The binder, a nanobody, covers a largely helical surface of an XkdX family protein from Clostridia. Aromatic and charged side chains mingle there, beside a patch of valine and methionine.

Target sequence: MAKAKEVTEAVDTSAEETIQEEVQHSDWFYKVKDYYDTKRWNLVMVKNAVKKDKITEEEYEEITGRKYKA

Starting nanobody: QVQLVESGGALVQPGGSLRLSCAASGFTFSDAYMRWYRQAPGKEREWVAGIMAGGGYTQYEDSVEGRFTISRDDARNTVYLQMNSLKPEDTAVYYCAADDFSKSPEESDYWGQGTQVTVSS

This is the structural model for those sequences.
């Protein structure tokens, strides 16, 4: 059920799988990042988005620069 | 059909208090991030406060922190903004907004039509 921005285009072959991981953010990733970057959400609110399965633990770390701790 | 209907805006004196309500329907309110925004004449719309689903986490714009309190009642599908120690600078149309996390982010963002708050002697 991930967003279909997964690259189906030929970014010419062999790097494709690596690129797919980086391109395929969760649907809510960019909106959560915007809320965090503009200080409308604090760290706990971003963590709650992980707990609600809207972003991944890796995305939490990408957004906040901090390691995720359950 | 999604609806957000704000109410409670009024004319009040400086130092006064108001409570705004926003009645919600047409989406899963208990899973939504609810927000208040305001727009004064000639200014851009600004975020005021937000409250997470479940109600345990809130955040406020610096100029209202300590004076305004956002809360929610999931049984009534309603979010509130209690505004104390009102100042003329708080004069604006106040908008309720929602992020419905059961939808895609492009389809999740809902807005009310606003309620006017005027703080004047």
């Amino acid at each position: 059920m991930a967003k279909a921005k997964e690259v189906t285009e030929a970014v010419d072959t062999s790097a494709e799988e690596t690129i797919q991981e980086e391109v395929q953010h969760s649907d809510w990733f960019y909106k959560v990042k915007d809320y965090y970057d503009t200080k409308r959400w604090n760290l706990v609110m971003v963590k709650n988005a992980v707990k609600k399965d809207k972003i991944t633990e890796e995305e939490y770390e990408e957004i906040t620069g901090r390691k995720y701790k359950a | 059909q999604v609806q957000l209907v704000e109410s409670g805006g009024a004319l009040v004196q400086p130092g006064g208090s108001l409570r705004l309500s926003c009645a919600a329907s047409g989406f899963t309110f208990s899973d939504a991030y609810m927000r208040w925004y305001r727009q004064a004449p000639g200014k851009e719309r600004e975020w005021v406060a937000g409250i997470m689903a479940g109600g345990g986490y809130t955040q406020y714009e610096d100029s209202v922190e300590g004076r305004f309190t956002i809360s929610r009642d999931d049984a009534r599908n309603t979010v509130y903004l209690q505004m104390n120690s009102l100042k003329p600078e708080d004069t604006a149309v106040y908008y309720c907004a929602a992020d419905d996390f059961s939808k895609s982010p492009e389809e999740s963002d809902y807005w009310g039509q606003g309620t006017q708050v005027t703080v004047s002697s």

Numbering runs sequentially along each chain and follows no antibody scheme. The binder's CDR3 loop lies against target Trp28 and Lys31, CDR1 meets target Tyr35 and Trp41, and CDR2 reaches the helix bearing target Val44, Met45 and Asn48. All structures and binding effects described here are predicted by computation, and none has been measured in a laboratory.

## Variant 1: position 57

Binder Tyr57, a CDR2 residue resting against target Val44, changes to Met. The mutation is predicted to strengthen binding greatly, and this variant becomes the working design. Met57 keeps the Val44 contact and adds target Met45 and Asn48, probably because a flexible, nonpolar chain follows the helix surface better than a rigid ring.

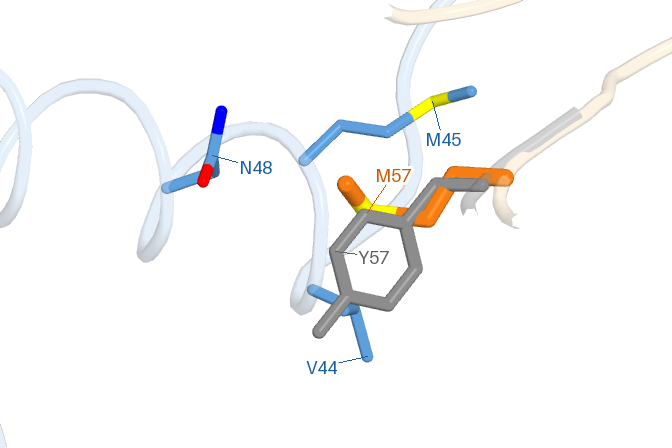
Tyr57 to Met, with the old side chain in gray, the new one in orange, and target Val44, Met45 and Asn48 in blue. In every panel, a dashed line is a polar contact in that particular model; the text follows the consensus of the predictions, so the two can differ.

## Variant 2: positions 33 and 101

The binder takes two mutations, Tyr33 to Phe in CDR1 and Phe101 to Met in CDR3. Tyr33 touches target Tyr35 and Trp41, hydrogen bonding to the latter, while Phe101 lies against target Trp28, Trp41 and Lys54.

The pair scores above the working design, and both are carried forward. Phe33 keeps the aromatic contacts without the hydrogen bond. Met101 touches both tryptophans and retains a backbone hydrogen bond to Lys54, and binder Thr58 gains one to target Asn42. This comparison alone cannot say which mutation is responsible.

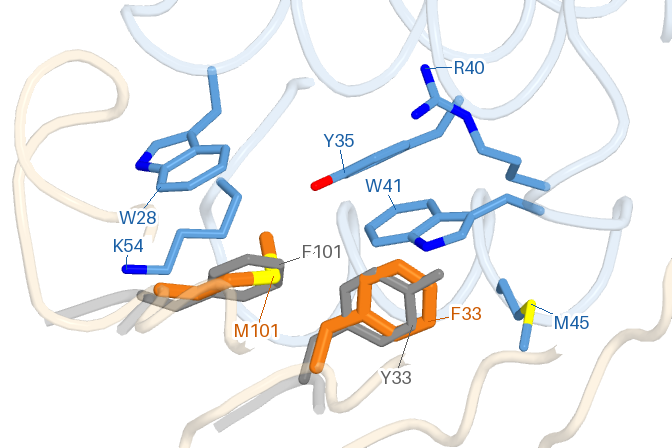
Tyr33 to Phe and Phe101 to Met, among target Trp28, Tyr35, Trp41 and Lys54.

## Variant 3: position 99

In the binder's CDR3, Asp99 changes to Gly. The aspartate forms a salt bridge with target Lys31, hydrogen bonds to target Tyr35 and touches target Trp28. The mutation is predicted to be very damaging and is dropped. The variant cannot be placed reliably on the target, likely because one carboxylate was securing two polar partners.

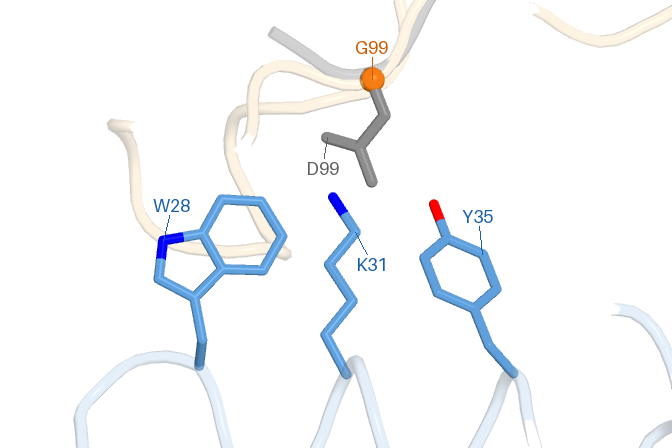
Asp99 to Gly, overlaid on the working design's pose, with target Trp28, Lys31 and Tyr35.

## Variant 4: position 57

Binder Met57, which spans target Val44, Met45 and Asn48, changes to Asp. This is expected to hurt, so Met stays. Asp57 still meets Val44 and Met45 but no longer reaches Asn48. A short, charged group is presumably a poor match for these nonpolar neighbors.

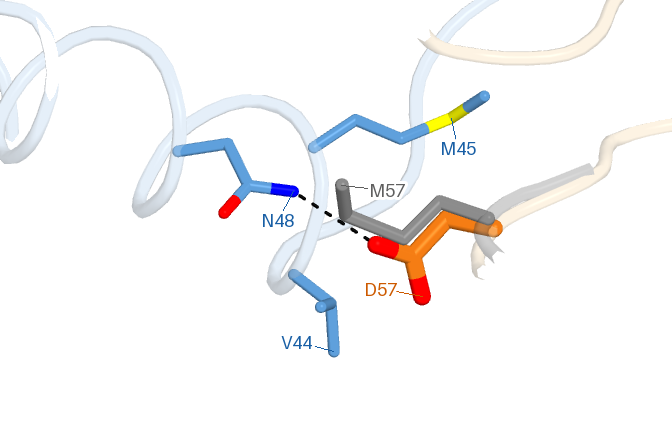
Met57 to Asp, beside target Val44, Met45 and Asn48.

## Variant 5: position 103

The mutation is Lys103 to Pro, at a CDR3 residue whose backbone hydrogen bonds to target Trp28. The variant scores far below the working design and is set aside. Its binding geometry is uncertain. Proline lacks an amide hydrogen and restricts the backbone, either of which could disrupt that bond.

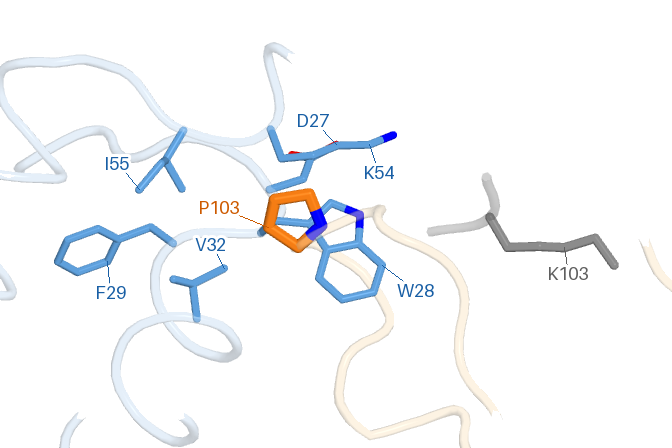
Lys103 to Pro, overlaid on the working design's pose, near target Asp27, Trp28, Phe29 and Lys54.

## Variant 6: position 99

Asp99 to Tyr puts an aromatic ring where the binder's carboxylate meets target Trp28, Lys31 and Tyr35. It is predicted to weaken binding sharply, and Asp remains. No dependable model of the complex emerges. Tyrosine can hydrogen bond, but it offers Lys31 no negative charge and may be too large.

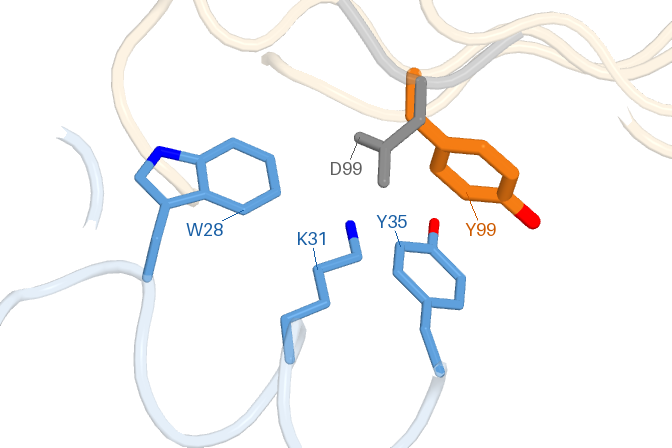
Asp99 to Tyr, superimposed on the working design's pose, with target Trp28, Lys31 and Tyr35.

## Variant 7: position 33

Binder Phe33, in contact with target Tyr35 and Trp41, changes back to Tyr. The mutation is predicted to be advantageous and enters the working design. The hydrogen bond to Trp41 returns, apparently outweighing the loss of the bond between binder Thr58 and target Asn42.

The design now differs from variant 1 only by Phe101 to Met, so that mutation accounts for the gain in variant 2. Met101 has the same partners as Phe had, and the contacts alone do not explain its advantage.

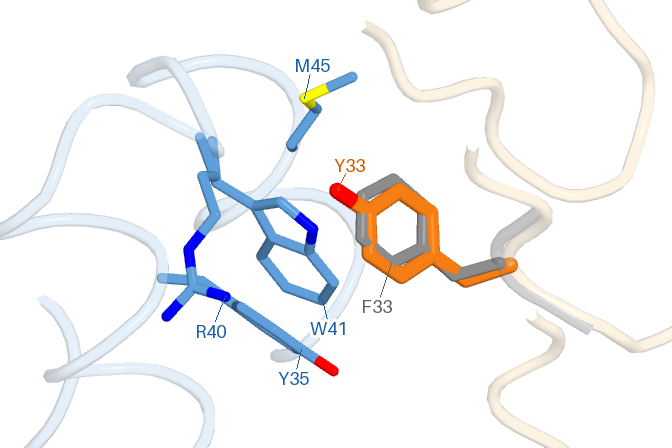
Phe33 to Tyr, with target Tyr35, Arg40, Trp41 and Met45.

## Variant 8: positions 50 and 101

Gly50 to Tyr in CDR2 is combined with Met101 to Val. Gly50 only grazes target Met45, whereas Met101 sits against target Trp28, Trp41 and Lys54. Together they are predicted to destabilize the complex severely, and neither is kept. The new contacts are unclear. Tyrosine may crowd the interface, or valine may fall short of the tryptophans, but the effects cannot be separated.

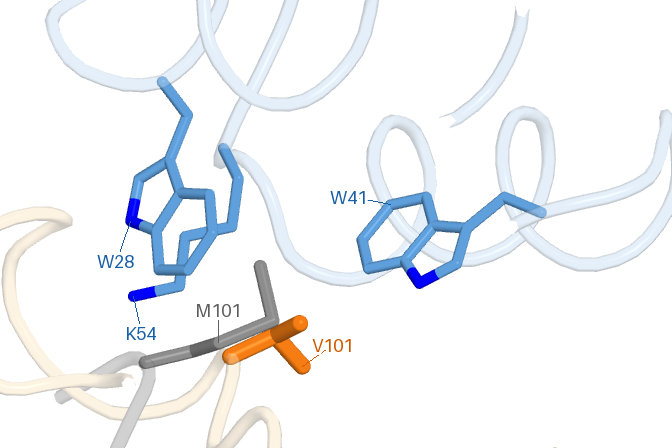
Met101 to Val, one of the two mutations, with target Trp28, Trp41 and Lys54.

## Variant 9: position 100

Binder Asp100, in CDR3, has only marginal contact with target Trp28 and changes to Phe. This is expected to hurt badly, so the working design stands. The nanobody has no well-defined placement, and so faint an original contact does not explain the loss. Aspartate may help shape the loop.

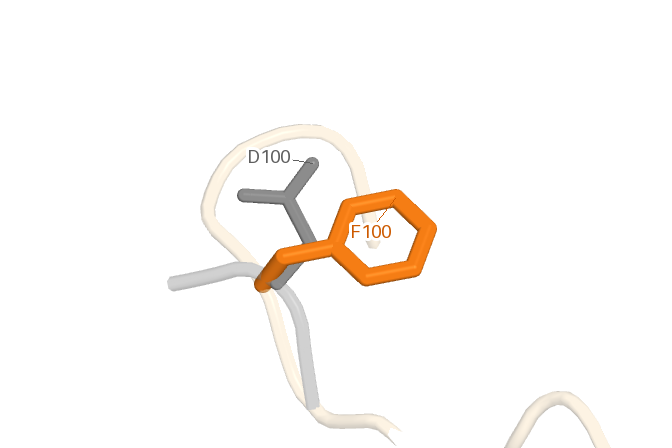
Asp100 to Phe, overlaid on the working design's pose, with no target residue near enough to draw.

## Variant 10: position 33

Tyr33 to Ile replaces the binder ring that touches target Tyr35 and hydrogen bonds to target Trp41. The variant falls far below the working design and is discarded, with its bound arrangement unresolved. Since Phe costs less here, both the flat ring and the hydroxyl seem to contribute.

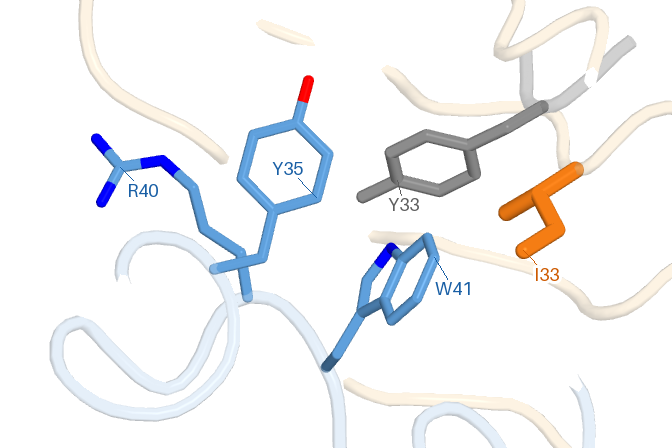
Tyr33 to Ile, beside target Tyr35, Arg40 and Trp41.

## Variant 11: positions 58 and 99

This variant pairs Thr58 to Ile in CDR2 with Asp99 to Phe. Thr58 brushes target Asn42 and Met45, and Asp99 engages target Trp28, Lys31 and Tyr35. Much weaker binding is predicted, and both mutations are left behind. No trustworthy structure results. Losing Asp99 could be enough, judging by variants 3 and 6, so the effect of Ile58 is unknown.

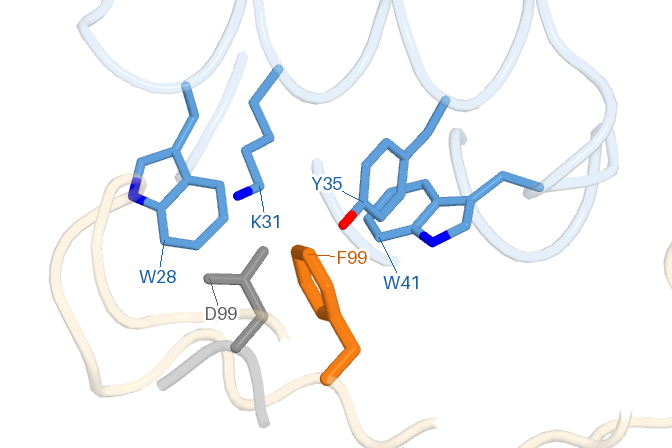
Asp99 to Phe, one of the pair, with target Trp28, Lys31, Tyr35 and Trp41.

## Variant 12: position 53

Binder Ala53, a CDR2 residue without a consistent target contact, changes to Pro. The mutation is predicted to be tolerated, scoring about level with the working design, which keeps Ala. Pro53 likewise finds no lasting partner, and the loop can probably accommodate its ring.

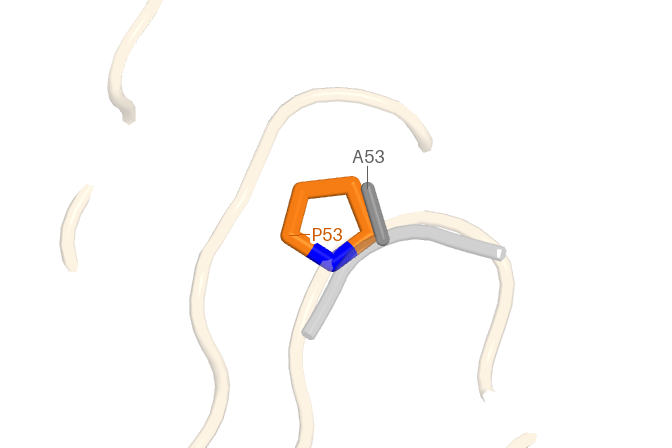
Ala53 to Pro, with no target residue within drawing range.

## Variant 13: positions 59 and 99

The mutations are Gln59 to Trp in CDR2 and Asp99 to Trp. Gln59 hydrogen bonds to the backbone of target Lys39 and touches target Arg40 and Met45, while Asp99 bonds to target Lys31 and Tyr35. The combination is predicted to be highly damaging and is not adopted. How it would sit on the target is unclear. Bulky rings replace two polar contacts, a plausible cause, though neither mutation is isolated.

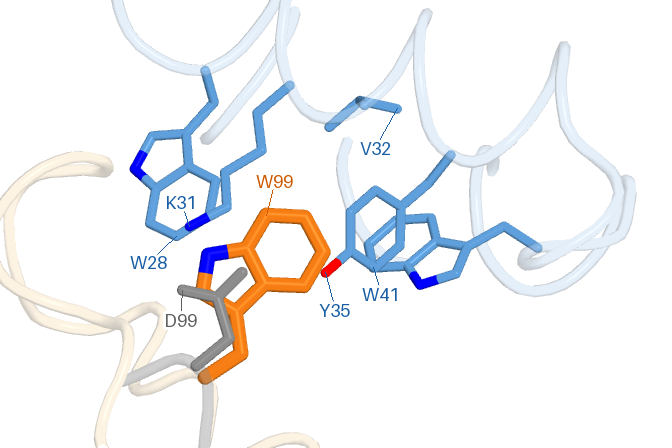
Asp99 to Trp, one of the two mutations, among target Trp28, Lys31, Val32, Tyr35 and Trp41.

## Variant 14: position 57

Met57 to Tyr returns the starting residue to the binder position that covers target Val44, Met45 and Asn48. It is predicted to weaken binding greatly, and Met is retained. Tyr57 touches only Met45, although binder Met52 picks up Asn48. As in variant 1, the ring seems to fit this helix less well.

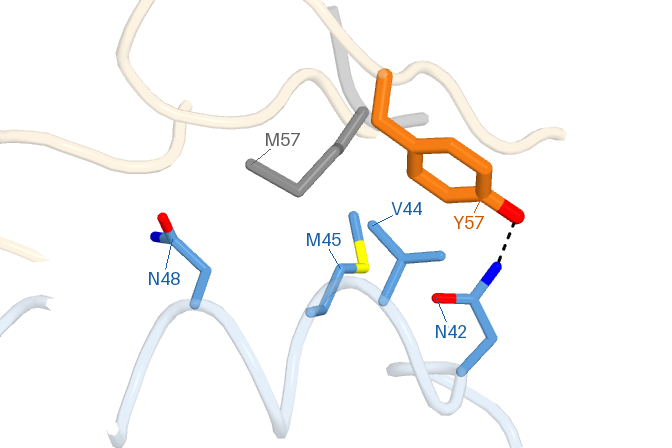
Met57 to Tyr, with target Asn42, Val44, Met45 and Asn48.

## Variant 15: position 105

In CDR3, Pro105 changes to Met. The proline nestles against target Asp27 and Trp28, and its backbone hydrogen bonds to target Lys31. A large destabilization of the complex is predicted, so Pro stays.

Met105 touches all three residues, but its backbone bond shifts to Asp27. Binder Ser108 loses its hydrogen bond to Lys31, which now lies near the like charge of binder Arg35. Proline's rigidity probably keeps this polar network organized.

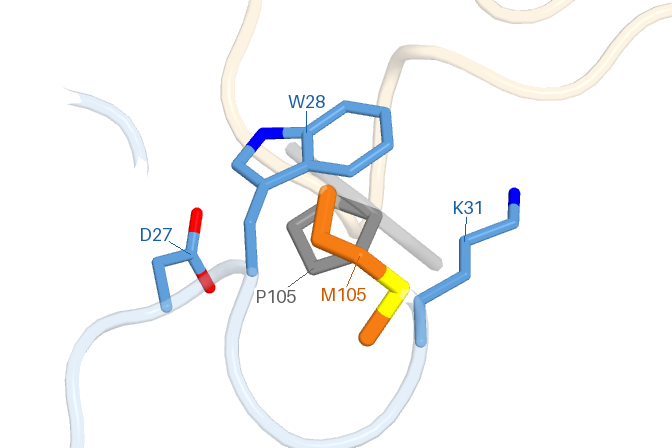
Pro105 to Met, against target Asp27, Trp28 and Lys31.

## Variant 16: position 52

Met52 to Ile alters a CDR2 side chain lying against target Trp41 and Met45. The variant scores far below the working design and goes no further. Its contacts cannot be assigned with confidence. Both residues are nonpolar, so isoleucine's shorter, branched shape is the likely problem.

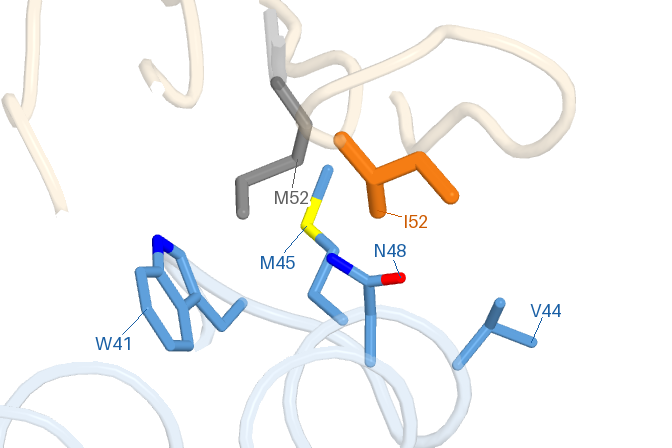
Met52 to Ile, near target Trp41, Val44, Met45 and Asn48.

## Variant 17: positions 99 and 100

Neighboring binder residues change together, Asp99 to Trp and Asp100 to Met. The first contacts target Trp28, Lys31 and Tyr35, and the second just skims Trp28. The pair is expected to hurt greatly and is rejected. No reliable binding mode appears. The loss fits every other replacement of Asp99, and the share due to Met100 is unknown.

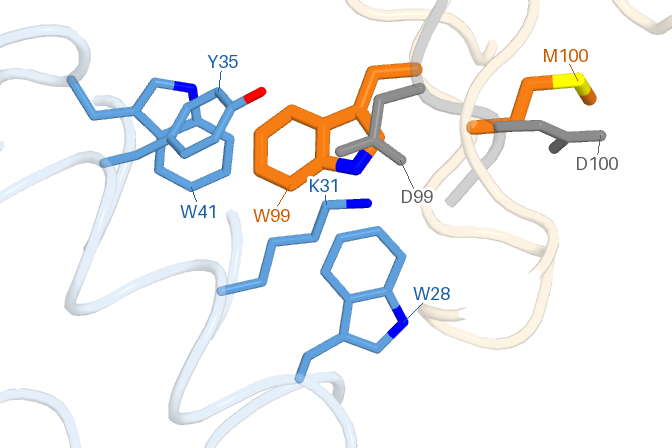
Asp99 to Trp and Asp100 to Met, with target Trp28, Lys31, Tyr35 and Trp41.

## The resulting design

Variant 7 ranks best overall, carrying Tyr57 to Met and Phe101 to Met. It scores far above the starting nanobody, and its interface is predicted with moderate confidence.

Final sequence: QVQLVESGGALVQPGGSLRLSCAASGFTFSDAYMRWYRQAPGKEREWVAGIMAGGGMTQYEDSVEGRFTISRDDARNTVYLQMNSLKPEDTAVYYCAADDMSKSPEESDYWGQGTQVTVSS

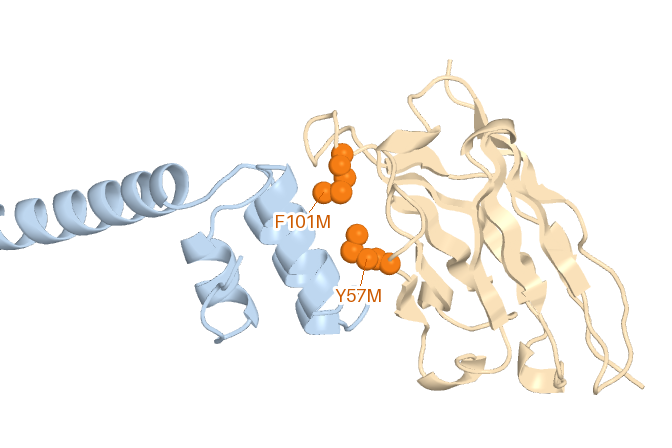
The whole final complex, with the target in pale blue, the binder in pale orange, and the changed side chains, Met57 and Met101, as orange spheres.

## What this target wants from a binder

The predictions favor aspartate at binder position 99, pairing with target Lys31 and Tyr35. Binder Pro105, Ser108 and Asp109 complete the network around that lysine. At position 33 they favor tyrosine, whose ring and hydroxyl suit target Tyr35 and Trp41. Binder Arg35 also bonds to target Tyr35, and binder Tyr37, Trp47 and Gln59 meet target Arg40, though none of these four is varied alone.

Against the nonpolar surfaces, methionine is favored over the alternatives tried: at binder position 57 along target Val44, Met45 and Asn48, at 52 against target Trp41 and Met45, and at 101 against target Trp28 and Trp41.

The predictions argue against replacing binder Asp99, placing Tyr or Asp at 57, or using branched isoleucine at 33 or 52. They also disfavor mutations that may reshape CDR3, namely Phe at 100, Pro at 103 and Met at 105, even where the original side chain has little contact with the target.